# Mutational analysis of a minibinder against a Mucorales protein S-acyltransferase

The target is a protein S-acyltransferase from Mucorales, possibly a single domain of it.

Target sequence: MADHQELLDDLVYFARAGELEDLKEVKASPENFVEKDDTGKTALHMASANNHVDIVKYIVEQLSTLDNKKRIELINTKNDQGNTPLHWAALNGNLEVVEILVKAGGDCKIKNESNISPIYEAQQRNHEKIAEFFLQTMLEEEPEEPLAEDEQFVETGVPTKKGELKKDDE

Starting binder sequence: MKLSDEQIDEAVELIDIFFGNGSVDREEAARYKTLSDIEKVVDALFEGISPKAVELFRRLLRKRLGQ

The predicted pose of the binder on its target:
């Protein structure tokens, strides 16, 4: 392999172009897939923006060899404009990429330099399934009572959704 | 069902995440008293957007507010 800059250029190029096998042949470390090249691009950003699902899966698998905290940090890497890979996937309507990134720790609420989040991007571009996926994810994130819904329903006798007693005192 | 100032702030923050900062201004927020007031604003903002999305947003809102 040539110098480190050439490695990053190759990663970004192959990720943009959708060339999974060439990407693997670079033999990069997991962190290299979210390292910025000299133009501020990363391989994960470019694969996510261009809907290369196989490459996104591969990169996430590589990042998953790291501990969970590091994986989540790297999945949410900001480019020079503060965009995470999830910003680009959401902007472009790449639902499967969005799902992969979120399941790996991507945060749909991170704001870029323009104060815009991935969920706002999906909503503004009318990517309905992505916006719905983000909302469902956010709904699950706050398990003040991690009620597996049914289990907590049974235990408390105050069914949050069952309704017959749930009136909010209202 | 009257909301505290903190609950109103959290509701506004959630709306701003989805619709962008400034989608609900401070004067309008000062008028919110109940969850119903906020849900009317949400319905107006979601006009023309997926009914499923508005339902999910309402559930999220209620959960965040402890409602």
């Amino acid at each position: 392999m040539a110098d480190h800059q050439e490695l990053l250029d190759d990663l970004v190029y192959f990720a943009r172009a959708g060339e999974l096998e060439d990407l693997k042949e670079v033999k990069a470390s997991p962190e290299n897939f979210v390292e910025k090249d000299d133009t501020g691009k990363t391989a994960l950003h470019m694969a996510s923006a261009n809907n290369h699902v196989d490459i996104v899966k591969y990169i996430v698998e590589q990042l998953s060899t790291l501990d969970n905290k590091k994986r989540i940090e790297l999945i949410n890497t900001k480019n020079d404009q503060g965009n995470t890979p999830l910003h680009w996937a959401a902007l472009n309507g790449n639902l499967e990429v969005v799902e992969i990134l979120v399941k790996a720790g991507g945060d749909c609420k991170i704001k870029n330099e323009s104060n815009i989040s991935p969920i706002y991007e999906a909503q503004q571009r009318n990517h309905e399934k992505i916006a719905e996926f983000f909302l469902q994810t956010m709904l699950e994130e706050e398990p003040e009572e991690p009620l597996a819904e049914d289990e907590q329903f049974v235990e408390t006798g105050v069914p949050t959704k069952k309704g017959e007693l749930k009136k909010d005192d209202e | 069902m009257k909301l505290s100032d903190e609950q109103i702030d959290e509701a506004v923050e959630l709306i701003d995440i989805f619709f962008g900062n400034g989608s609900v201004d401070r004067e309008e927020a000062a008028r919110y008293k109940t969850l119903s007031d906020i849900e009317k604003v949400v319905d107006a903002l979601f006009e023309g957007i997926s009914p499923k999305a508005v339902e999910l947003f309402r559930r999220l809102l209620r959960k965040r507010l402890g409602q």

All structures and changes in binding described here are computational predictions, and none has been checked by experiment.

## Round 1

Mutating binder leucine 60 to phenylalanine, in helix 4, is predicted to weaken binding. Leu60 rests against target Met138 and Leu139, whereas the ring reaches only Met138 and the binder shifts position. This hydrophobic patch may fit a branched aliphatic side chain better than a bulky, flat one. Leu60 stays.

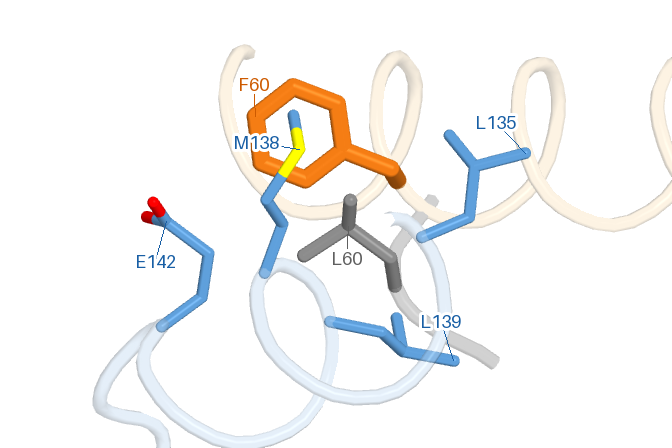
Binder leucine 60 (gray) to phenylalanine (orange), with target Leu135, Met138, Leu139 and Glu142 (blue). These views use one predicted model apiece and draw its polar contacts as dashes; the description keeps to bonds found in a majority of the models.

## Round 2

Changing asparagine 21 to glutamate, in a binder loop, is expected to help. A hydrogen bond to target Lys111 becomes a salt bridge, plausibly adding charge attraction. The binder also repositions, bringing its Leu60 against target Glu142 and pairing its Lys63 with target Glu144, so the benefit may not be wholly local. Glu21 enters the parent sequence, the best design so far.

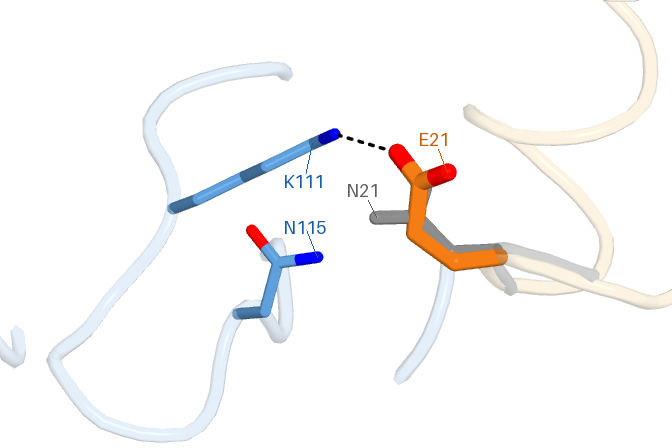
Binder asparagine 21 to glutamate, with target Lys111 and Asn115.

## Round 3

The helix 4 mutation of leucine 60 to methionine is computed to be strongly unfavorable. Met60 keeps target Met138 but loses Leu139 and Glu142, and a new contact between binder Glu21 and target Asn115 does not compensate. Both replacements at position 60 give up Leu139, suggesting that leucine's shape matters beyond its hydrophobicity. The parent sequence is unchanged.

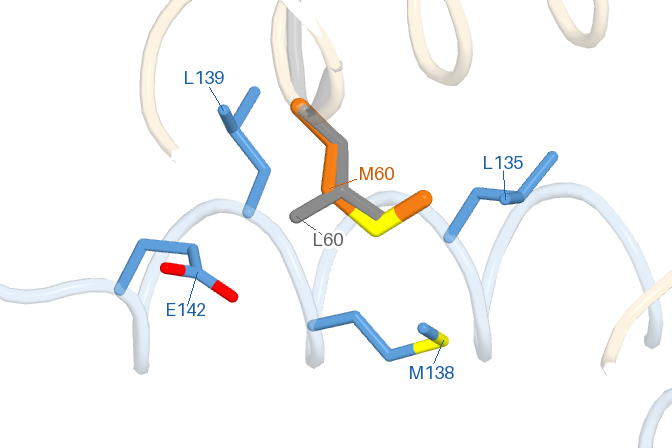
Binder leucine 60 to methionine, with target Leu135, Met138, Leu139 and Glu142.

## Round 4

Together, isoleucine 49 to lysine in a binder loop and alanine 53 to leucine in helix 4 are predicted to strengthen binding. Ile49 only grazes target Gln123, while Lys49 hydrogen-bonds to it. Ala53 hardly reaches target Glu132 and Leu135, while Leu53 lies against both and against Ala131, probably filling empty space. Binder Ser50 loses its packing with target Glu128, and binder Lys63 its salt bridge to target Glu144. Neither mutation can be credited alone, and both are carried forward.

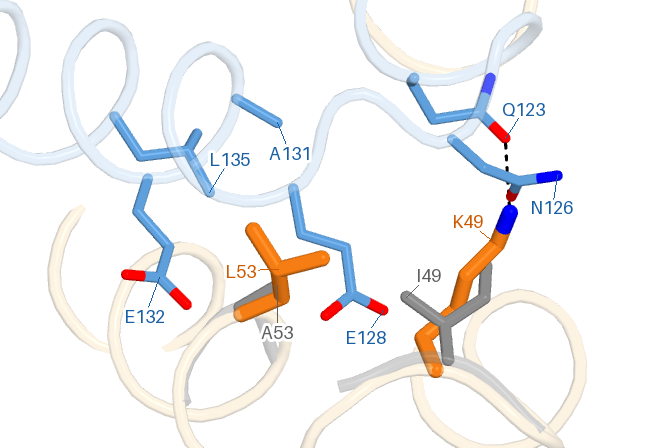
Binder isoleucine 49 to lysine and alanine 53 to leucine, with target Gln123, Ala131, Glu132 and Leu135.

## Round 5

In binder helix 1, phenylalanine 18 to tyrosine is computed to be favorable. The ring still meets target Ile119, Gln123 and Leu135, and the backbone hydrogen bond with Gln123 persists. Contact with target Ala131 disappears, as does the bond from binder Lys49 to Gln123. The contacts do not explain the gain. Tyr18 joins the parent sequence.

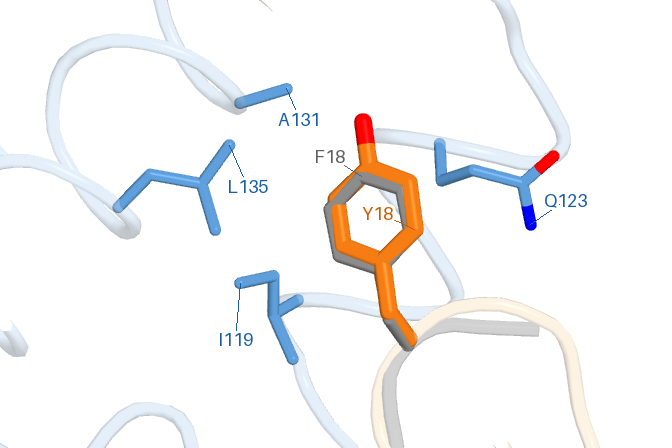
Binder phenylalanine 18 to tyrosine, with target Ile119, Gln123, Ala131 and Leu135.

## Round 6

Mutating arginine 59 to glutamate, in binder helix 4, is expected to make little difference. Either residue leans on target Leu139, which suggests that the contact uses the side chain's carbon stem rather than its charge. Arg59 is retained.

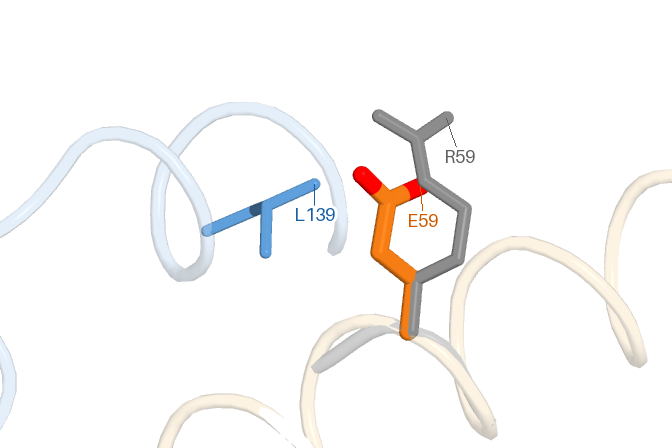
Binder arginine 59 to glutamate, with target Leu139.

## Round 7

Combining tyrosine 18 to threonine in helix 1 with leucine 53 to lysine in helix 4 is expected to hurt. Thr18 keeps only target Ile119, losing Leu135 and both the packing and the backbone hydrogen bond with Gln123. Leu53, which in the parent sequence now touches target Glu128, Ala131 and Glu132, gives way to a lysine that trades Ala131 for Leu135, hydrogen-bonds to Gln123 and forms a salt bridge with Glu128. These polar gains may not repay the lost aromatic packing, although the mutations' effects cannot be separated. Neither is kept.

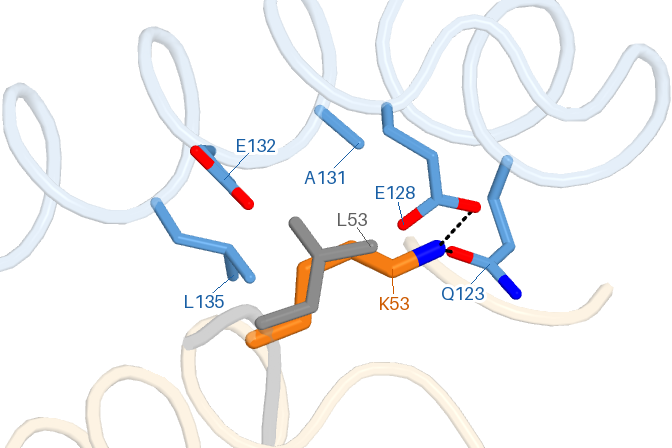
Binder leucine 53 to lysine, with target Gln123, Glu128, Ala131, Glu132 and Leu135.

## Round 8

The binder loop mutation of glutamate 21 to aspartate is computed to be roughly neutral. In the current parent sequence, Glu21 hydrogen-bonds to target Asn115. Asp21 does so too and adds a salt bridge to target Lys111, but binder Ile17 loses its backbone hydrogen bond with target Ser117. Either acid appears to suit this site, and Glu21 stays.

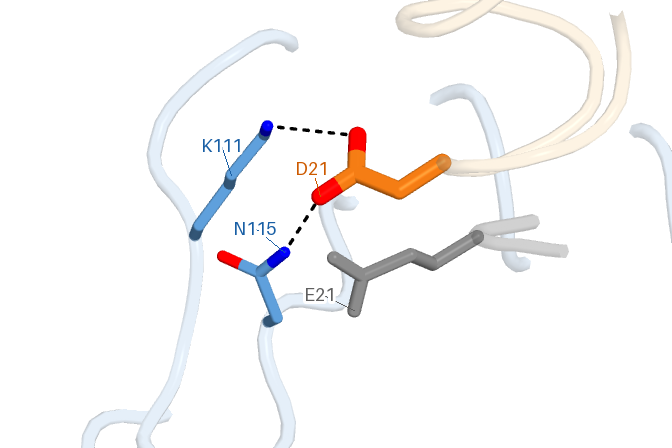
Binder glutamate 21 to aspartate, with target Lys111 and Asn115.

## Round 9

Changing leucine 56 to lysine and phenylalanine 57 to arginine, both in binder helix 4, is predicted to weaken binding greatly. Both original residues cover target Leu135, and Leu56 also meets target Glu132. The variant cannot be placed reliably on the target, so its contacts are unknown. Putting charges against a hydrophobic surface is a likely cause, and the pair is discarded.

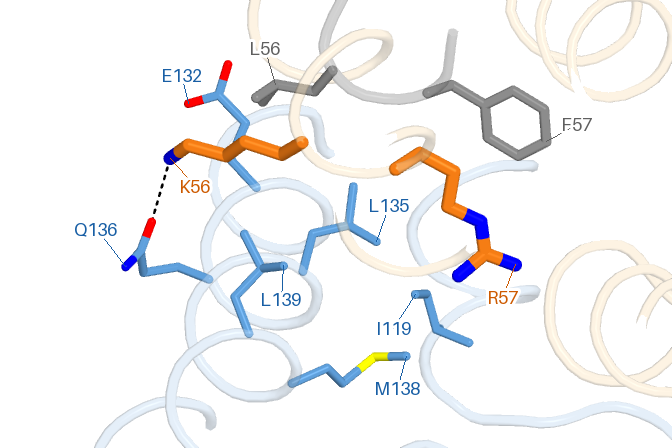
Binder leucine 56 to lysine and phenylalanine 57 to arginine, with target Ile119, Glu132, Leu135 and Leu139.

## Round 10

Leucine 53 to tyrosine with phenylalanine 57 to tyrosine, again in binder helix 4, is computed to be highly unfavorable. Tyr53 keeps target Glu128 and Glu132 and hydrogen-bonds to the Glu128 backbone, but loses Ala131. Tyr57 only brushes target Leu135, and binder Phe19 parts from target Gln123. The larger, more polar side chains may prevent close packing, though either could be responsible. The parent sequence stands.

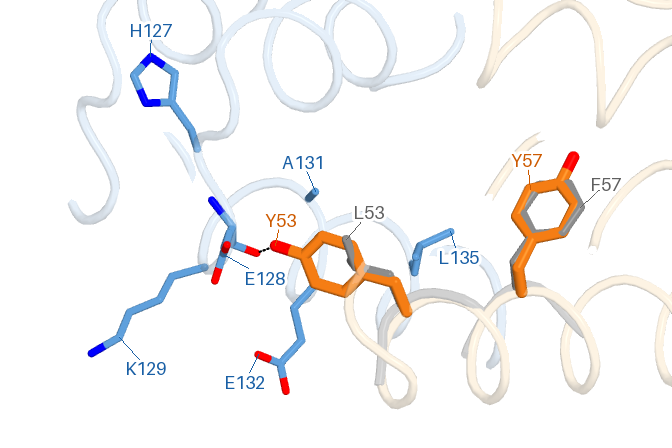
Binder leucine 53 to tyrosine and phenylalanine 57 to tyrosine, with target Glu128, Ala131, Glu132 and Leu135.

## Round 11

Predicted binding is about the same after mutating leucine 56 to methionine in helix 4. Met56 retains target Glu132 and Leu135 and extends to Gln136, while binder Lys63 gains a hydrogen bond to the backbone of target Glu141. However, binder Phe57 leaves Leu135, and binder Lys63 and Arg64 lose their contacts with target Glu142. Gains and losses may cancel, and Leu56 remains.

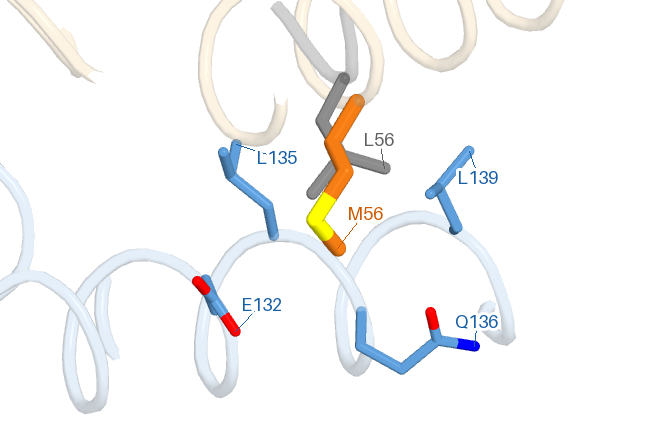
Binder leucine 56 to methionine, with target Glu132, Leu135, Gln136 and Leu139.

## Round 12

At the same position, leucine 56 to isoleucine is expected neither to help nor to hurt. The isomer preserves packing with target Glu132 and Leu135, although hydrogen bonds from binder Ile17 and Glu21 to target Ser117 and Asn115, respectively, lapse. Position 56 seems to accept similarly sized hydrophobic residues. The mutation is not adopted.

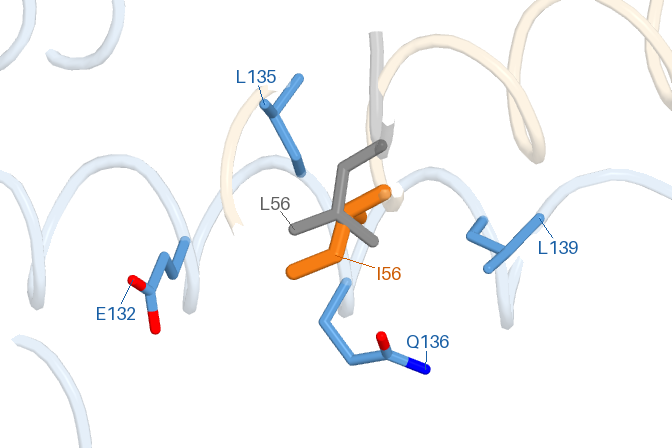
Binder leucine 56 to isoleucine, with target Glu132, Leu135, Gln136 and Leu139.

## Round 13

Alanine 30 to glutamine in binder helix 2, paired with arginine 59 to glutamine in helix 4, is predicted to leave binding essentially unchanged. Position 30 has no consistent contact with the target in either form. Gln59 touches target Leu139 as arginine and glutamate do, again implying that charge matters little there. Neither mutation is carried forward.

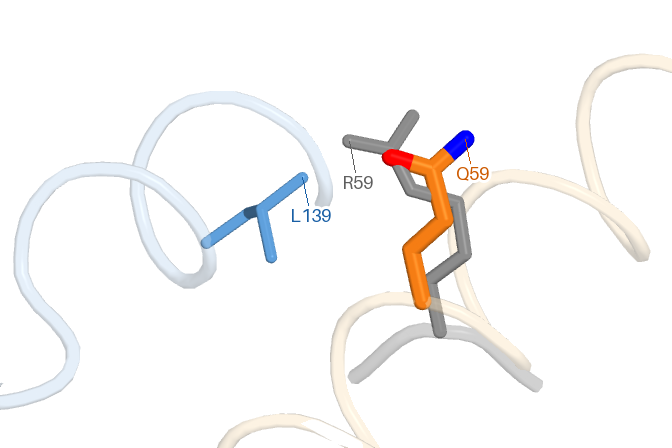
Binder arginine 59 to glutamine, with target Leu139.

## Round 14

Mutating leucine 53 to proline, in helix 4, is expected to hurt. Pro53 keeps target Glu132 but loses Glu128 and Ala131, and the binder moves. Its Glu13, Lys49 and Arg64 gain polar contacts with target Lys111, Gln123 and the Met138 backbone, respectively, while its Phe19 leaves Gln123 and Arg64 loses target Glu142. Proline is short and lacks a backbone amide hydrogen, so it may both reduce packing and disturb the helix. Leu53 stays.

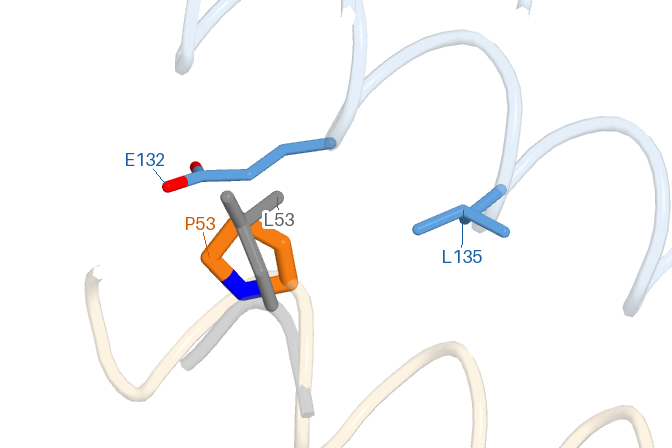
Binder leucine 53 to proline, with target Glu132 and Leu135.

## Round 15

Serine 50 to histidine, in a binder loop, is computed to be about neutral. His50 adds a hydrogen bond to the existing contact with target Glu128. Binder Leu53 regains target Leu135, but binder Phe19 loses target Gln123, perhaps offsetting the gains. The parent sequence keeps Ser50.

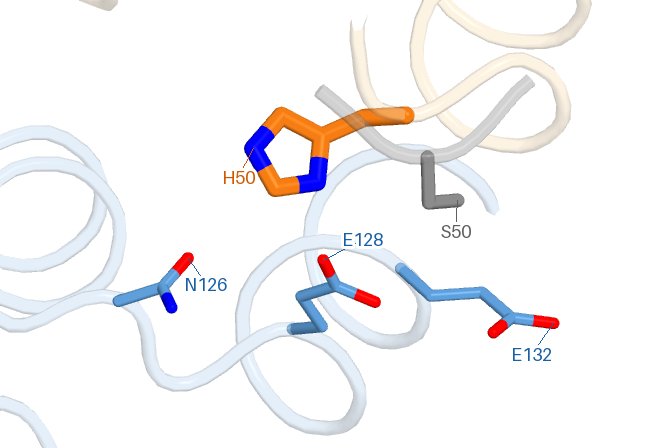
Binder serine 50 to histidine, with target Asn126, Glu128 and Glu132.

## Round 16

In binder helix 1, isoleucine 17 to leucine is predicted to strengthen binding. Leu17 still lies against target Lys109 and now reaches Ile119. The backbone hydrogen bond with target Ser117 is lost, as is the salt bridge from binder Arg64 to target Glu142. The added hydrophobic contact, perhaps aided by leucine's greater helix propensity, may outweigh these losses. Leu17 is adopted.

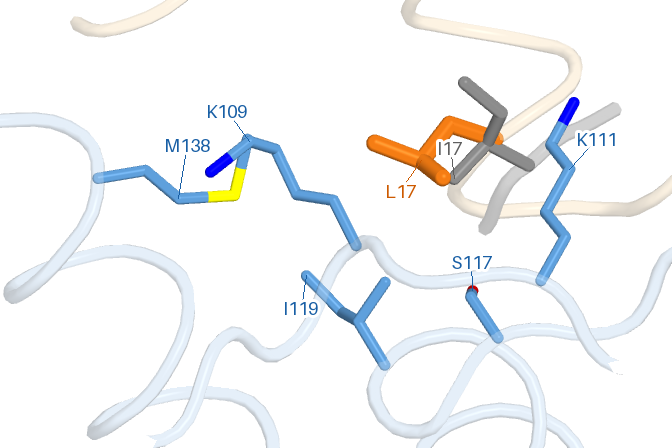
Binder isoleucine 17 to leucine, with target Lys109, Ser117 and Ile119.

## Final design

The best design comes from round 16 and carries Leu17, Tyr18, Glu21, Lys49 and Leu53. Its interface is modelled with confidence, and it is predicted to bind far better than the starting binder.

Final binder sequence: MKLSDEQIDEAVELIDLYFGEGSVDREEAARYKTLSDIEKVVDALFEGKSPKLVELFRRLLRKRLGQ

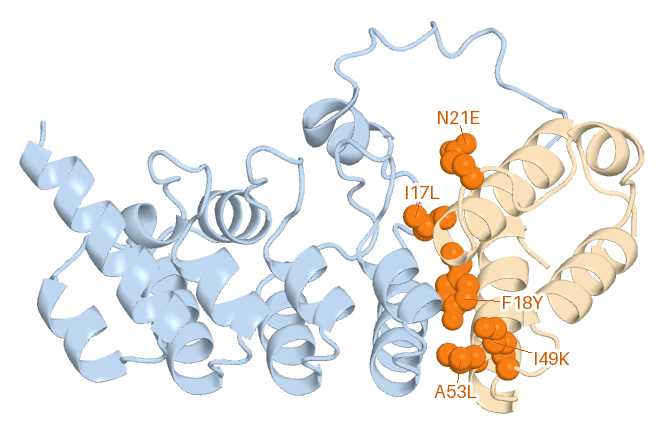
The final complex, with the target in pale blue, the binder in pale orange and the side chains that differ from the start as orange spheres.

## What the predictions favor

The predictions favor closely fitted hydrophobic cover for target Ile119, Ala131, Leu135, Met138 and Leu139. On binder helix 1, this means leucine at 17 and an aromatic ring, preferably tyrosine, at 18, with Phe19 against target Gln123. On helix 4, it means leucine at 53 and 60 and phenylalanine at 57, although 57 is varied only alongside other positions. Position 56 accepts leucine, isoleucine or methionine.

Among the polar sites, an acid at binder position 21 is favored near target Lys111 and Asn115. Binder Lys49 has no demonstrated benefit of its own, and position 59 tolerates positive, negative or neutral side chains.

The predictions disfavor phenylalanine or methionine at 60 and proline at 53. They also disfavor three combinations: positive charges at 56 and 57, tyrosines at 53 and 57, and threonine at 18 with lysine at 53. Extra hydrogen bonds or salt bridges are not expected to rescue a binder that gives up its central hydrophobic packing.